Variants of a nanobody against a bacterial ester cyclase

The target is a bacterial ester cyclase: MKNKYLPFLLIAMVAACTAPQPQKIKDPLEINRTIGQRYFEEVWNQGKVDLLDSLLAPGYINHTPSAPTVPGPEGLKPIVLAIRKAFPDLHYEIQDMIPAPGYLTMRVVMTGTQQDTLFGLPPTGKPVKVLQINIEKIVDGRIAEHWRVTDELTMMKQLGVVK

The starting nanobody, numbered sequentially along its chain, is: QVQLVETGGGLVQPGGSLRLSCTASGFDFGWYYMNWVRQAPGKGLEWLSGILGLFNYKSYADSVKGRFTISRDNAKNTLYLQMNSLQPDDTAVYFCARSEGSIKGNLPSPKVYWGQGTQVTVSS

Predicted starting complex, target first:
């Protein structure tokens, strides 16, 4: 009779020790930071443009396109490839990430040396270092809409297009 | 297969306005440097204005600054030149051109694709 209770206590103790722990739900703001990190590091810095199929919403809209584009990941992939070709040493350094519900703002520094044609500008061989502010609207863990401001005057001066 | 077709030329009185259009086909229009160039009777080619794909940066010859405005509509593959305060010396054939960078001060150029031109006549 006493051994009958010991097996039940051991099973209860073992069940409590081996019971599944509640899975920690990822912080939605931390999910947004991860999306932004992958967007710049893997896509822009490493050229992994196929990741845009999972990072962007199918109806992705760039409100500030560098060149004519279509909605969705297929609109952005050629632009990434064109800019990376123009700047083979392209690098984006994230300076700050400011997440909010459904949004991520990123302050970044773009560096590179222009070695190929950039949207009608022949190669200059000149380095650039410019600030960008990027705002991403995030829906269901994907970038749905994008706004970017680049310090265009500074970039144009560095490239020698303006004095 | 590169095609550039200019329209909107015609007769206008001094001080008048015209808007030229250039419809492009056969290339990724918004990715290239696009130009307006004119040739007055008995004169050489004069570069007027260009628009760079990068940031749509616009440049103008001193002779037309403040009077002419270049623009483009990439959805319609169309380049525009708004010409205001026209004078008799603006009488010319106006050409749309695609180039590999700026052609200011480098005309004629062998790497330029030309439209057929449109006549603008400024006369009383």
């Amino acid at each position: 009779m006493k051994n009958k209770y010991l097996p039940f206590l051991l099973i209860a103790m073992v069940a409590a020790c081996t019971a599944p722990q509640p899975q920690k739900i990822k912080d939605p703001l931390e999910i947004n930071r991860t999306i932004g990190q992958r967007y710049f590091e893997e896509v822009w810095n490493q050229g992994k443009v196929d990741l845009l199929d999972s990072l962007l919403a199918p109806g992705y809209i760039n409100h500030t396109p560098s060149a004519p584009t279509v909605p969705g990941p297929e609109g952005l992939k050629p632009i990434v490839l064109a800019i990376r070709k123009a700047f083979p040493d392209l690098h984006y350094e994230i300076q700050d990430m400011i997440p909010a519900p459904g949004y991520l703002t990123m302050r970044v520094v773009m560096t590179g040396t222009q070695q190929d044609t950039l949207f009608g500008l022949p190669p200059t061989g000149k380095p650039v270092k410019v600030l960008q502010i990027n705002i991403e609207k995030i829906v269901d863990g994907r970038i749905a809409e994008h706004w970017r401001v680049t310090d265009e005057l500074t970039m144009m001066k560095q490239l020698g297009v303006v004095k | 297969q590169v095609q550039l077709v200019e329209t909107g030329g015609g007769l206008v009185q001094p001080g008048g306005s015209l808007r030229l259009s250039c419809t492009a086909s056969g290339f990724d229009f918004g990715w290239y440097y696009m130009n307006w160039v004119r040739q007055a009777p008995g004169k050489g080619l004069e570069w007027l204005s260009g628009i760079l794909g990068l940031f749509n940066y616009k440049s103008y010859a001193d002779s037309v600054k403040g009077r002419f405005t270049i623009s483009r509509d990439n959805a319609k593959n169309t380049l525009y030149l708004q010409m205001n305060s026209l004078q008799p010396d603006d009488t010319a054939v106006y050409f749309c051109a695609r180039s590999e960078g700026s052609i200011k001060g480098n005309l004629p150029s062998p790497k330029v694709y030309w439209g057929q031109g449109t006549q603008v006549t400024v006369s009383s």

All structures and binding effects described here, however plausible, are computed rather than measured.

The first trial is G30S, under which predicted affinity for the target falls sharply. G30, in the binder's CDR1, only grazes target P68, and with serine there the nanobody cannot be placed reliably on the target. So faint a contact does not explain the loss, but the loop may need glycine's small size or backbone freedom. The starting design remains the incumbent.

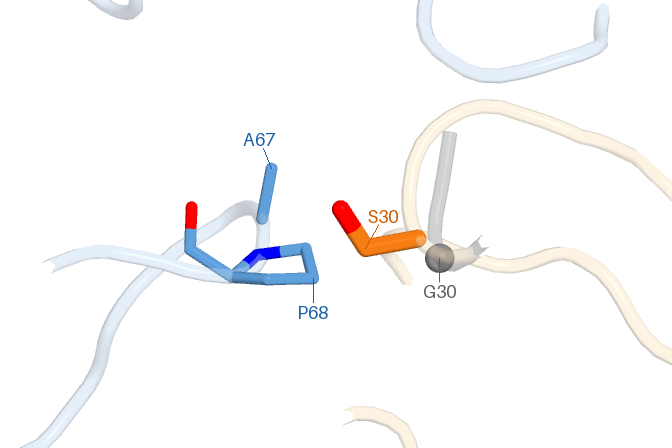
G30S laid onto the incumbent's pose, with the old residue in gray, the new in orange and target A67 and P68 in blue. These views use one predicted model apiece and draw its polar contacts as dashes; some don't hold up in repeat predictions, and the text doesn't count them.

If W31I is introduced into CDR1, binding is expected to weaken greatly. The tryptophan lies against target A67, P68, P78, A82 and F119, and its backbone hydrogen-bonds to that of target G120. The variant has no dependable binding mode, suggesting that a short, β-branched side chain fits this nonpolar patch poorly.

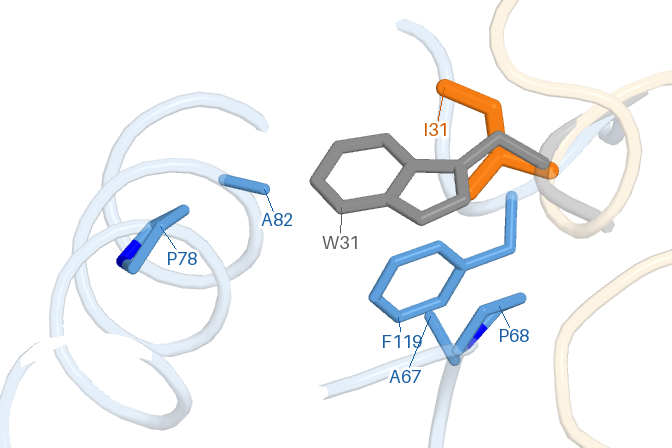
W31I overlaid on the incumbent's pose beside target A67, P68, P78, A82 and F119.

According to the model, L52Q in CDR2 likely diminishes binding severely. The leucine rests on target G120 and L121, whereas glutamine leaves the docking uncertain. Its amide is probably costly to bury against a surface suited to hydrocarbon.

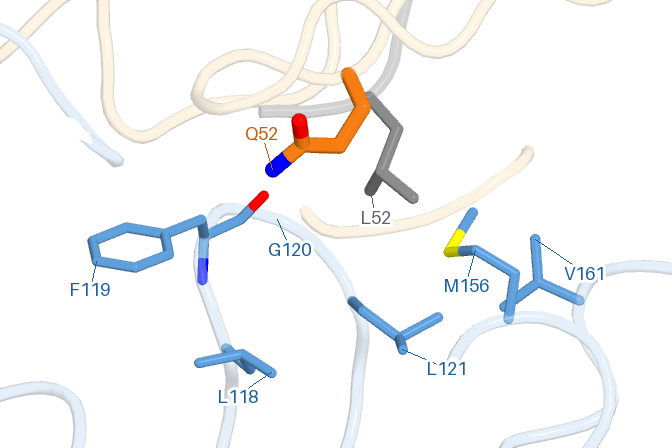
L52Q overlaid on the incumbent's pose near target F119, G120 and L121.

W31L likely leaves complex formation about unaffected, and the incumbent stands. Leucine keeps only the packing against target F119 and the backbone bond to target G120, which seem to suffice in this background. Since its isomer isoleucine fares so much worse, side-chain shape appears to matter as well as hydrophobicity.

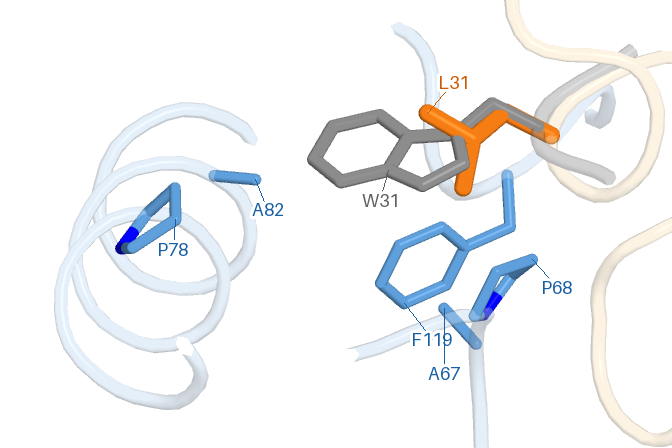
W31L with target A67, P68, P78, A82 and F119.

If the binder undergoes D28S, its complex with the target is predicted to form more readily, and this variant becomes the incumbent. Neither residue at this CDR1 position makes a lasting target contact. Nearby, however, binder W31 trades its packing against target P68 for a hydrogen bond to that residue's backbone, so removing the carboxylate may act indirectly, by adjusting how the loop sits.

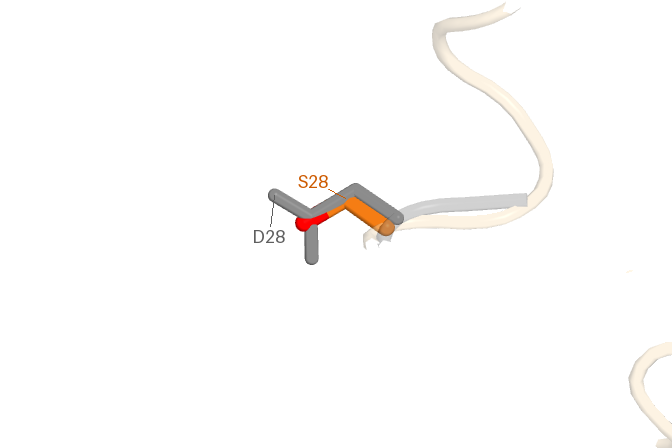
D28S, with no target residue near enough to be drawn.

Under E100Q, computed affinity drops far below that of the new incumbent. E100, in the binder's CDR3, only brushes target G120 and P122, yet the similarly sized amide yields no convincing complex. The contacts do not account for this, although the charge might help to organize the binder's own loop.

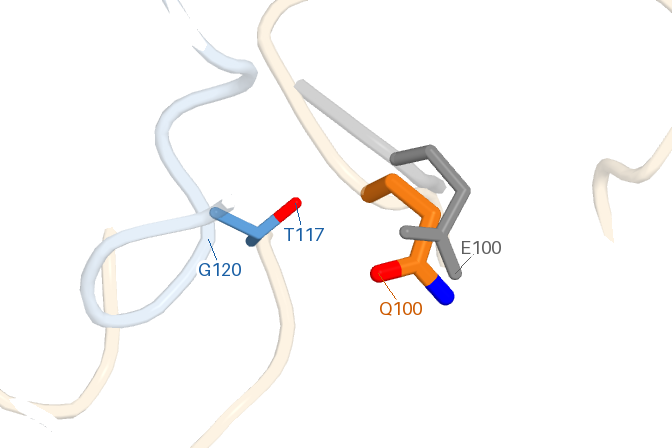
E100Q overlaid on the incumbent's pose near target T117 and G120.

If L52V is introduced, binding is predicted to weaken markedly. Valine is nonpolar, but it is shorter than leucine and may fail to reach target G120 and L121; no reliable placement emerges. Together with L52Q, this suggests that the position needs both leucine's shape and its hydrophobicity.

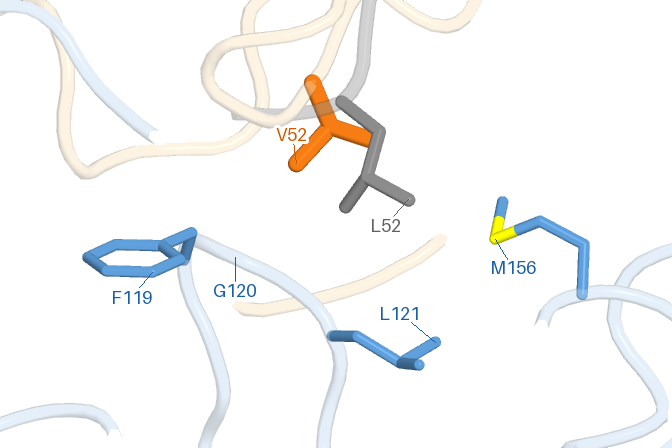
L52V overlaid on the incumbent's pose near target F119, G120, L121 and M156.

The model indicates that F55K+G101L likely diminishes binding by a wide margin. In the incumbent, F55 of CDR2 lies against the target's helical residues E152, M155 and M156, while G101 of CDR3 skims target G120 and P122. The variant does not dock convincingly, even though lysine could in principle pair with E152. Either the lost ring or the added bulk in CDR3 could be responsible.

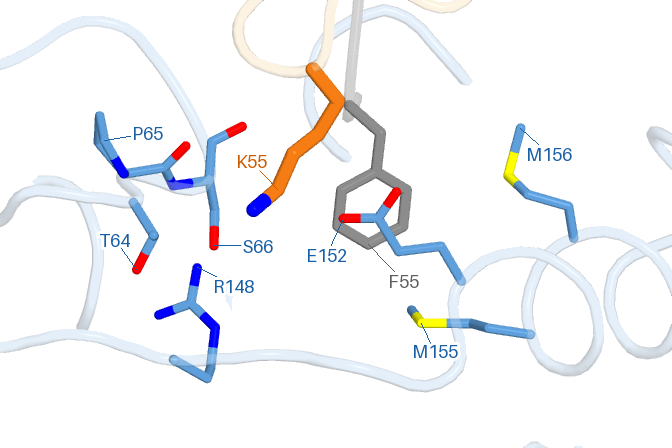
F55K overlaid on the incumbent's pose, with target residues including E152, M155 and M156.

W31F+Y33F likely disfavors complex formation strongly. Binder W31 at this stage contacts target A67, P78, I79, A82 and F119 and bonds to the backbones of P68 and G120, while its CDR1 neighbor Y33 lightly touches target G120. Both mutations keep an aromatic ring but remove a hydrogen-bonding group, and the binding mode becomes uncertain. This trial alone cannot apportion the loss.

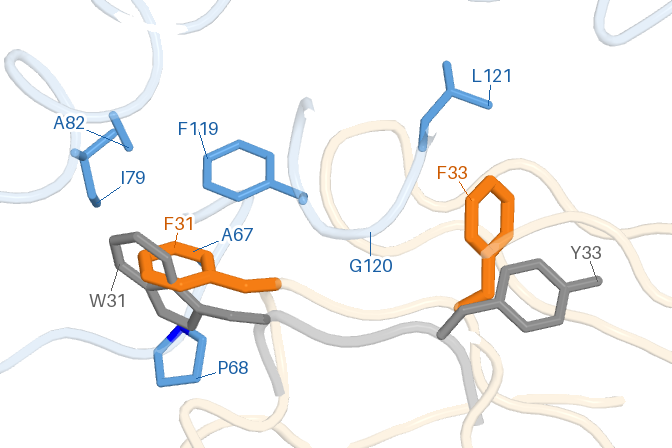
W31F+Y33F, with target residues including P68, I79, F119 and G120.

With G53D in CDR2, the complex is expected to form far less readily. The glycine makes a main-chain hydrogen bond with target F119, and the aspartate variant has no well-defined placement. A plausible cause is the cost of crowding a charged group against that phenylalanine.

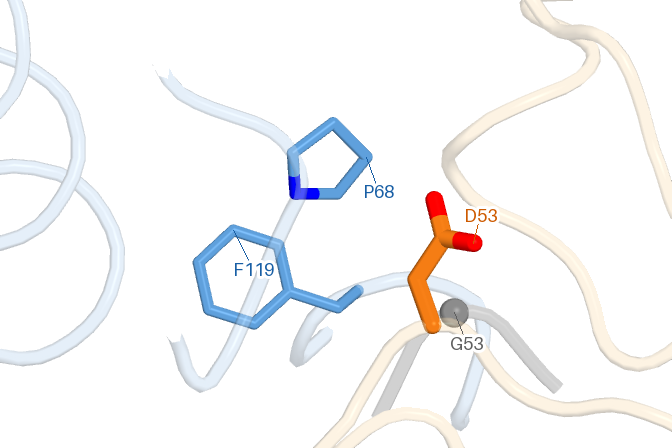
G53D with target P68 and F119.

Under W31F alone, predicted affinity holds roughly steady, and the incumbent is retained. Phenylalanine keeps target A67, F119 and the backbone bond to G120, but gives up the helical residues P78, I79 and A82 and the bond to P68. The earlier loss with W31F+Y33F therefore points to Y33F, alone or in combination.

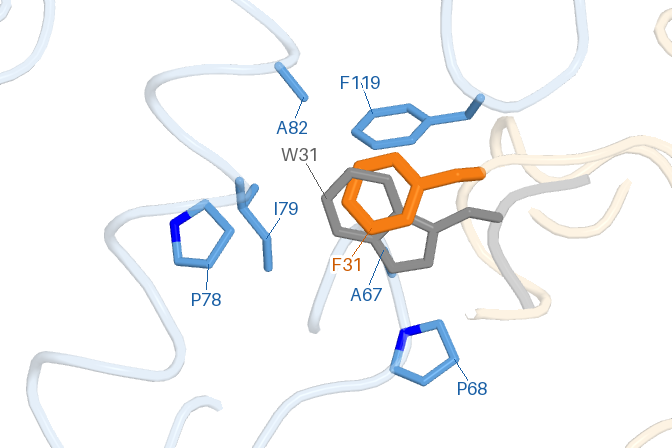
W31F with target A67, P68, P78, I79, A82 and F119.

If F29L is introduced into CDR1, modelled binding improves greatly, and the mutation joins D28S in the incumbent. Neither phenylalanine nor leucine here touches the target consistently, but binder W31 regains its packing against target P68 while keeping the hydrogen bond to it. The smaller residue may let the loop seat the tryptophan better, though that contact hardly explains so large a gain.

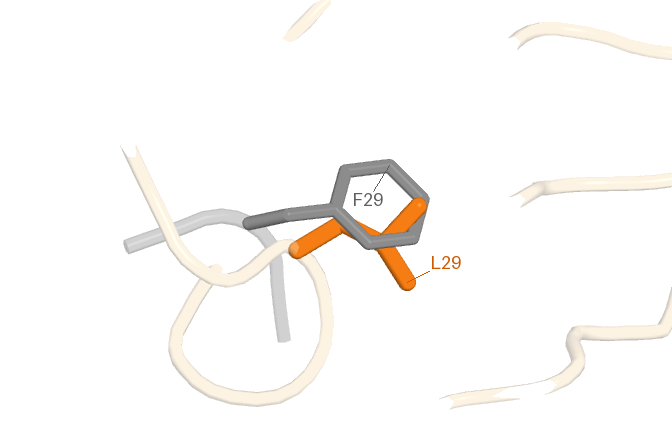
F29L, with no target residue within drawing distance.

In this new background, the model indicates that W31F likely diminishes binding. Phenylalanine holds target A67, P68, F119 and the G120 backbone bond, but again forfeits the helix contacts and the bond to P68. A mutation that was neutral before F29L now carries a cost, perhaps because the altered loop makes fuller use of the larger indole.

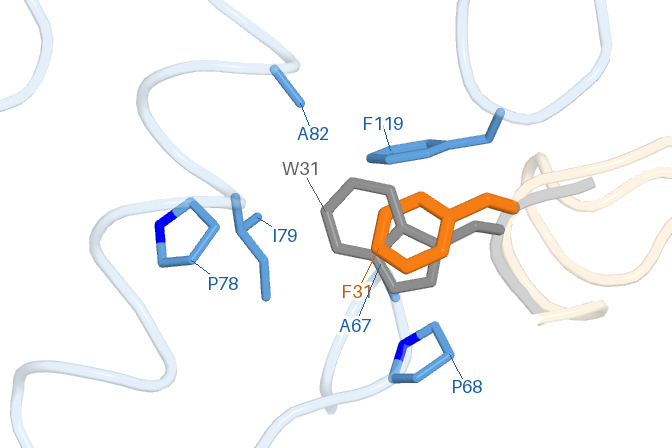
W31F in the F29L background, with target A67, P68, P78, I79, A82 and F119.

W31Q+F55I likely disfavors complex formation heavily. The pair removes the indole that spans the target from P68 to F119, along with the phenyl ring that now meets target T150, E152, M155 and M156, and no credible arrangement remains. Losing two broad nonpolar surfaces is a reasonable explanation, but their shares cannot be separated.

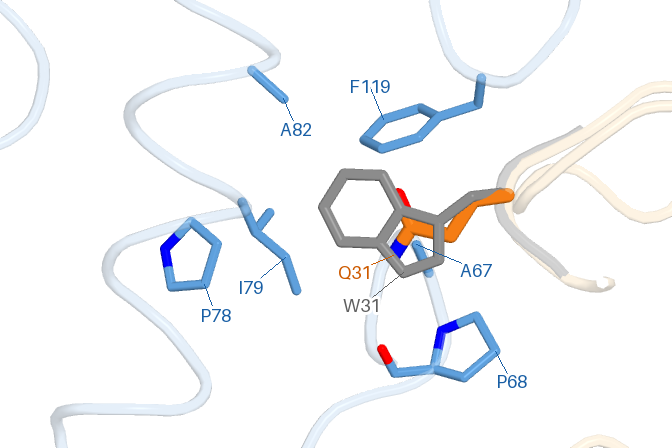
W31Q overlaid on the incumbent's pose beside target A67, P68, P78, I79, A82 and F119.

If the binder undergoes S28T+L54W, the complex is predicted to form much less readily. Threonine packs against target P68, which serine only grazed. In CDR2, tryptophan keeps leucine's contacts with target L118 and F119, but exchanges M156 for M155 and loses the main-chain hydrogen bond to F119. The bulky ring may push the backbones apart, although neither mutation is tested alone.

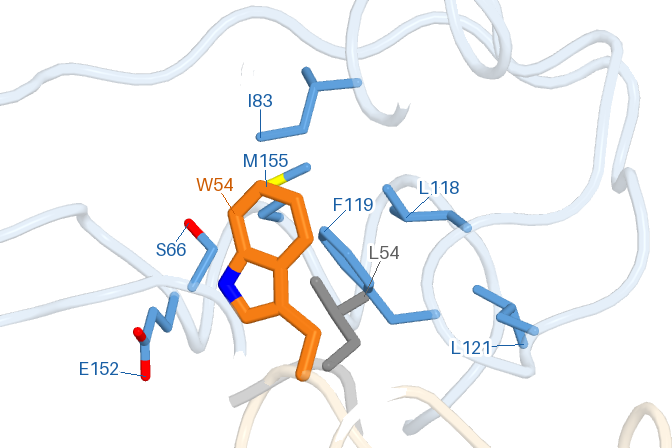
L54W, with target residues including L118, F119 and M155.

Under G53A+G105N, predicted affinity rises, and both mutations enter the incumbent. Alanine preserves the backbone bond to target F119 and adds packing against it, whereas position 105 in CDR3 has no persistent target contact before or after. A methyl group seems to fit where aspartate does not, but a contribution from G105N cannot be excluded.

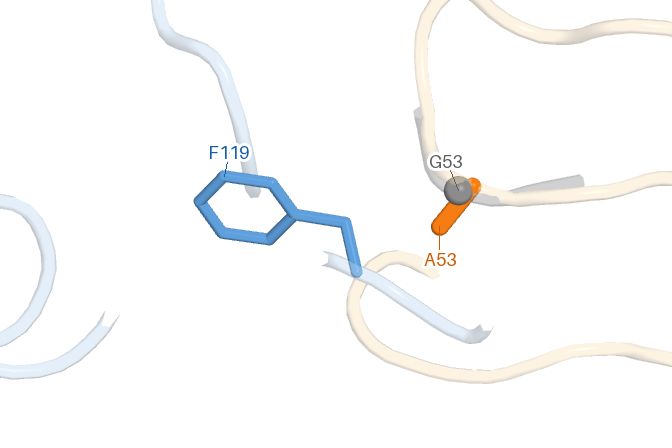
G53A with target F119.

The best design overall carries D28S+F29L+G53A+G105N and is predicted to bind far better than the start, through a confidently modelled interface: QVQLVETGGGLVQPGGSLRLSCTASGFSLGWYYMNWVRQAPGKGLEWLSGILALFNYKSYADSVKGRFTISRDNAKNTLYLQMNSLQPDDTAVYFCARSEGSIKNNLPSPKVYWGQGTQVTVSS

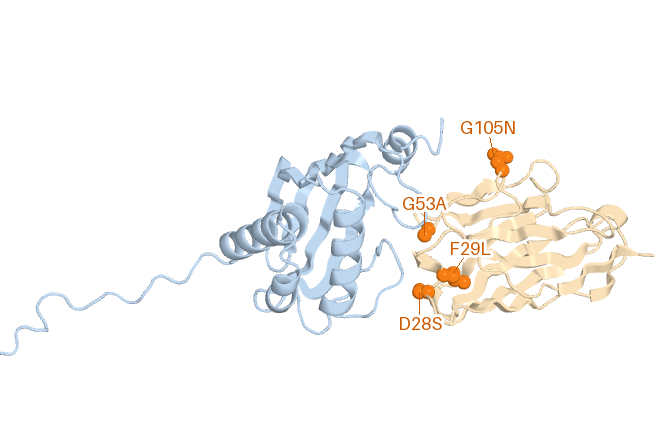
The final complex, with the target in pale blue, the binder in pale orange and the side chains that differ from the start as orange spheres.

The predictions favor a binder that surrounds the target's L118 to L121 loop with nonpolar side chains and pairs with its backbone. In the final design, binder A53 and L54 hydrogen-bond to target F119, and binder G101 takes the place of W31 in bonding to target G120. CDR1 is best served by tryptophan at 31, bridging target P68, the helix from P78 to A82, and F119, with serine at 28 and leucine at 29 apparently helping indirectly. Framework N74 also meets target P68. In CDR2, the favored pattern is leucine at 52 and 54, a small uncharged residue at 53, and the aromatic F55 and Y57 around target M156, although Y57 is never varied.

The predictions argue against serine at binder position 30, β-branching at 31 or 52, a polar side chain at 52, aspartate at 53 and neutralizing E100. Less certainly, because the evidence comes from paired mutations, they also discourage removing the Y33 hydroxyl or the F55 ring, or adding bulk at 54 or 101.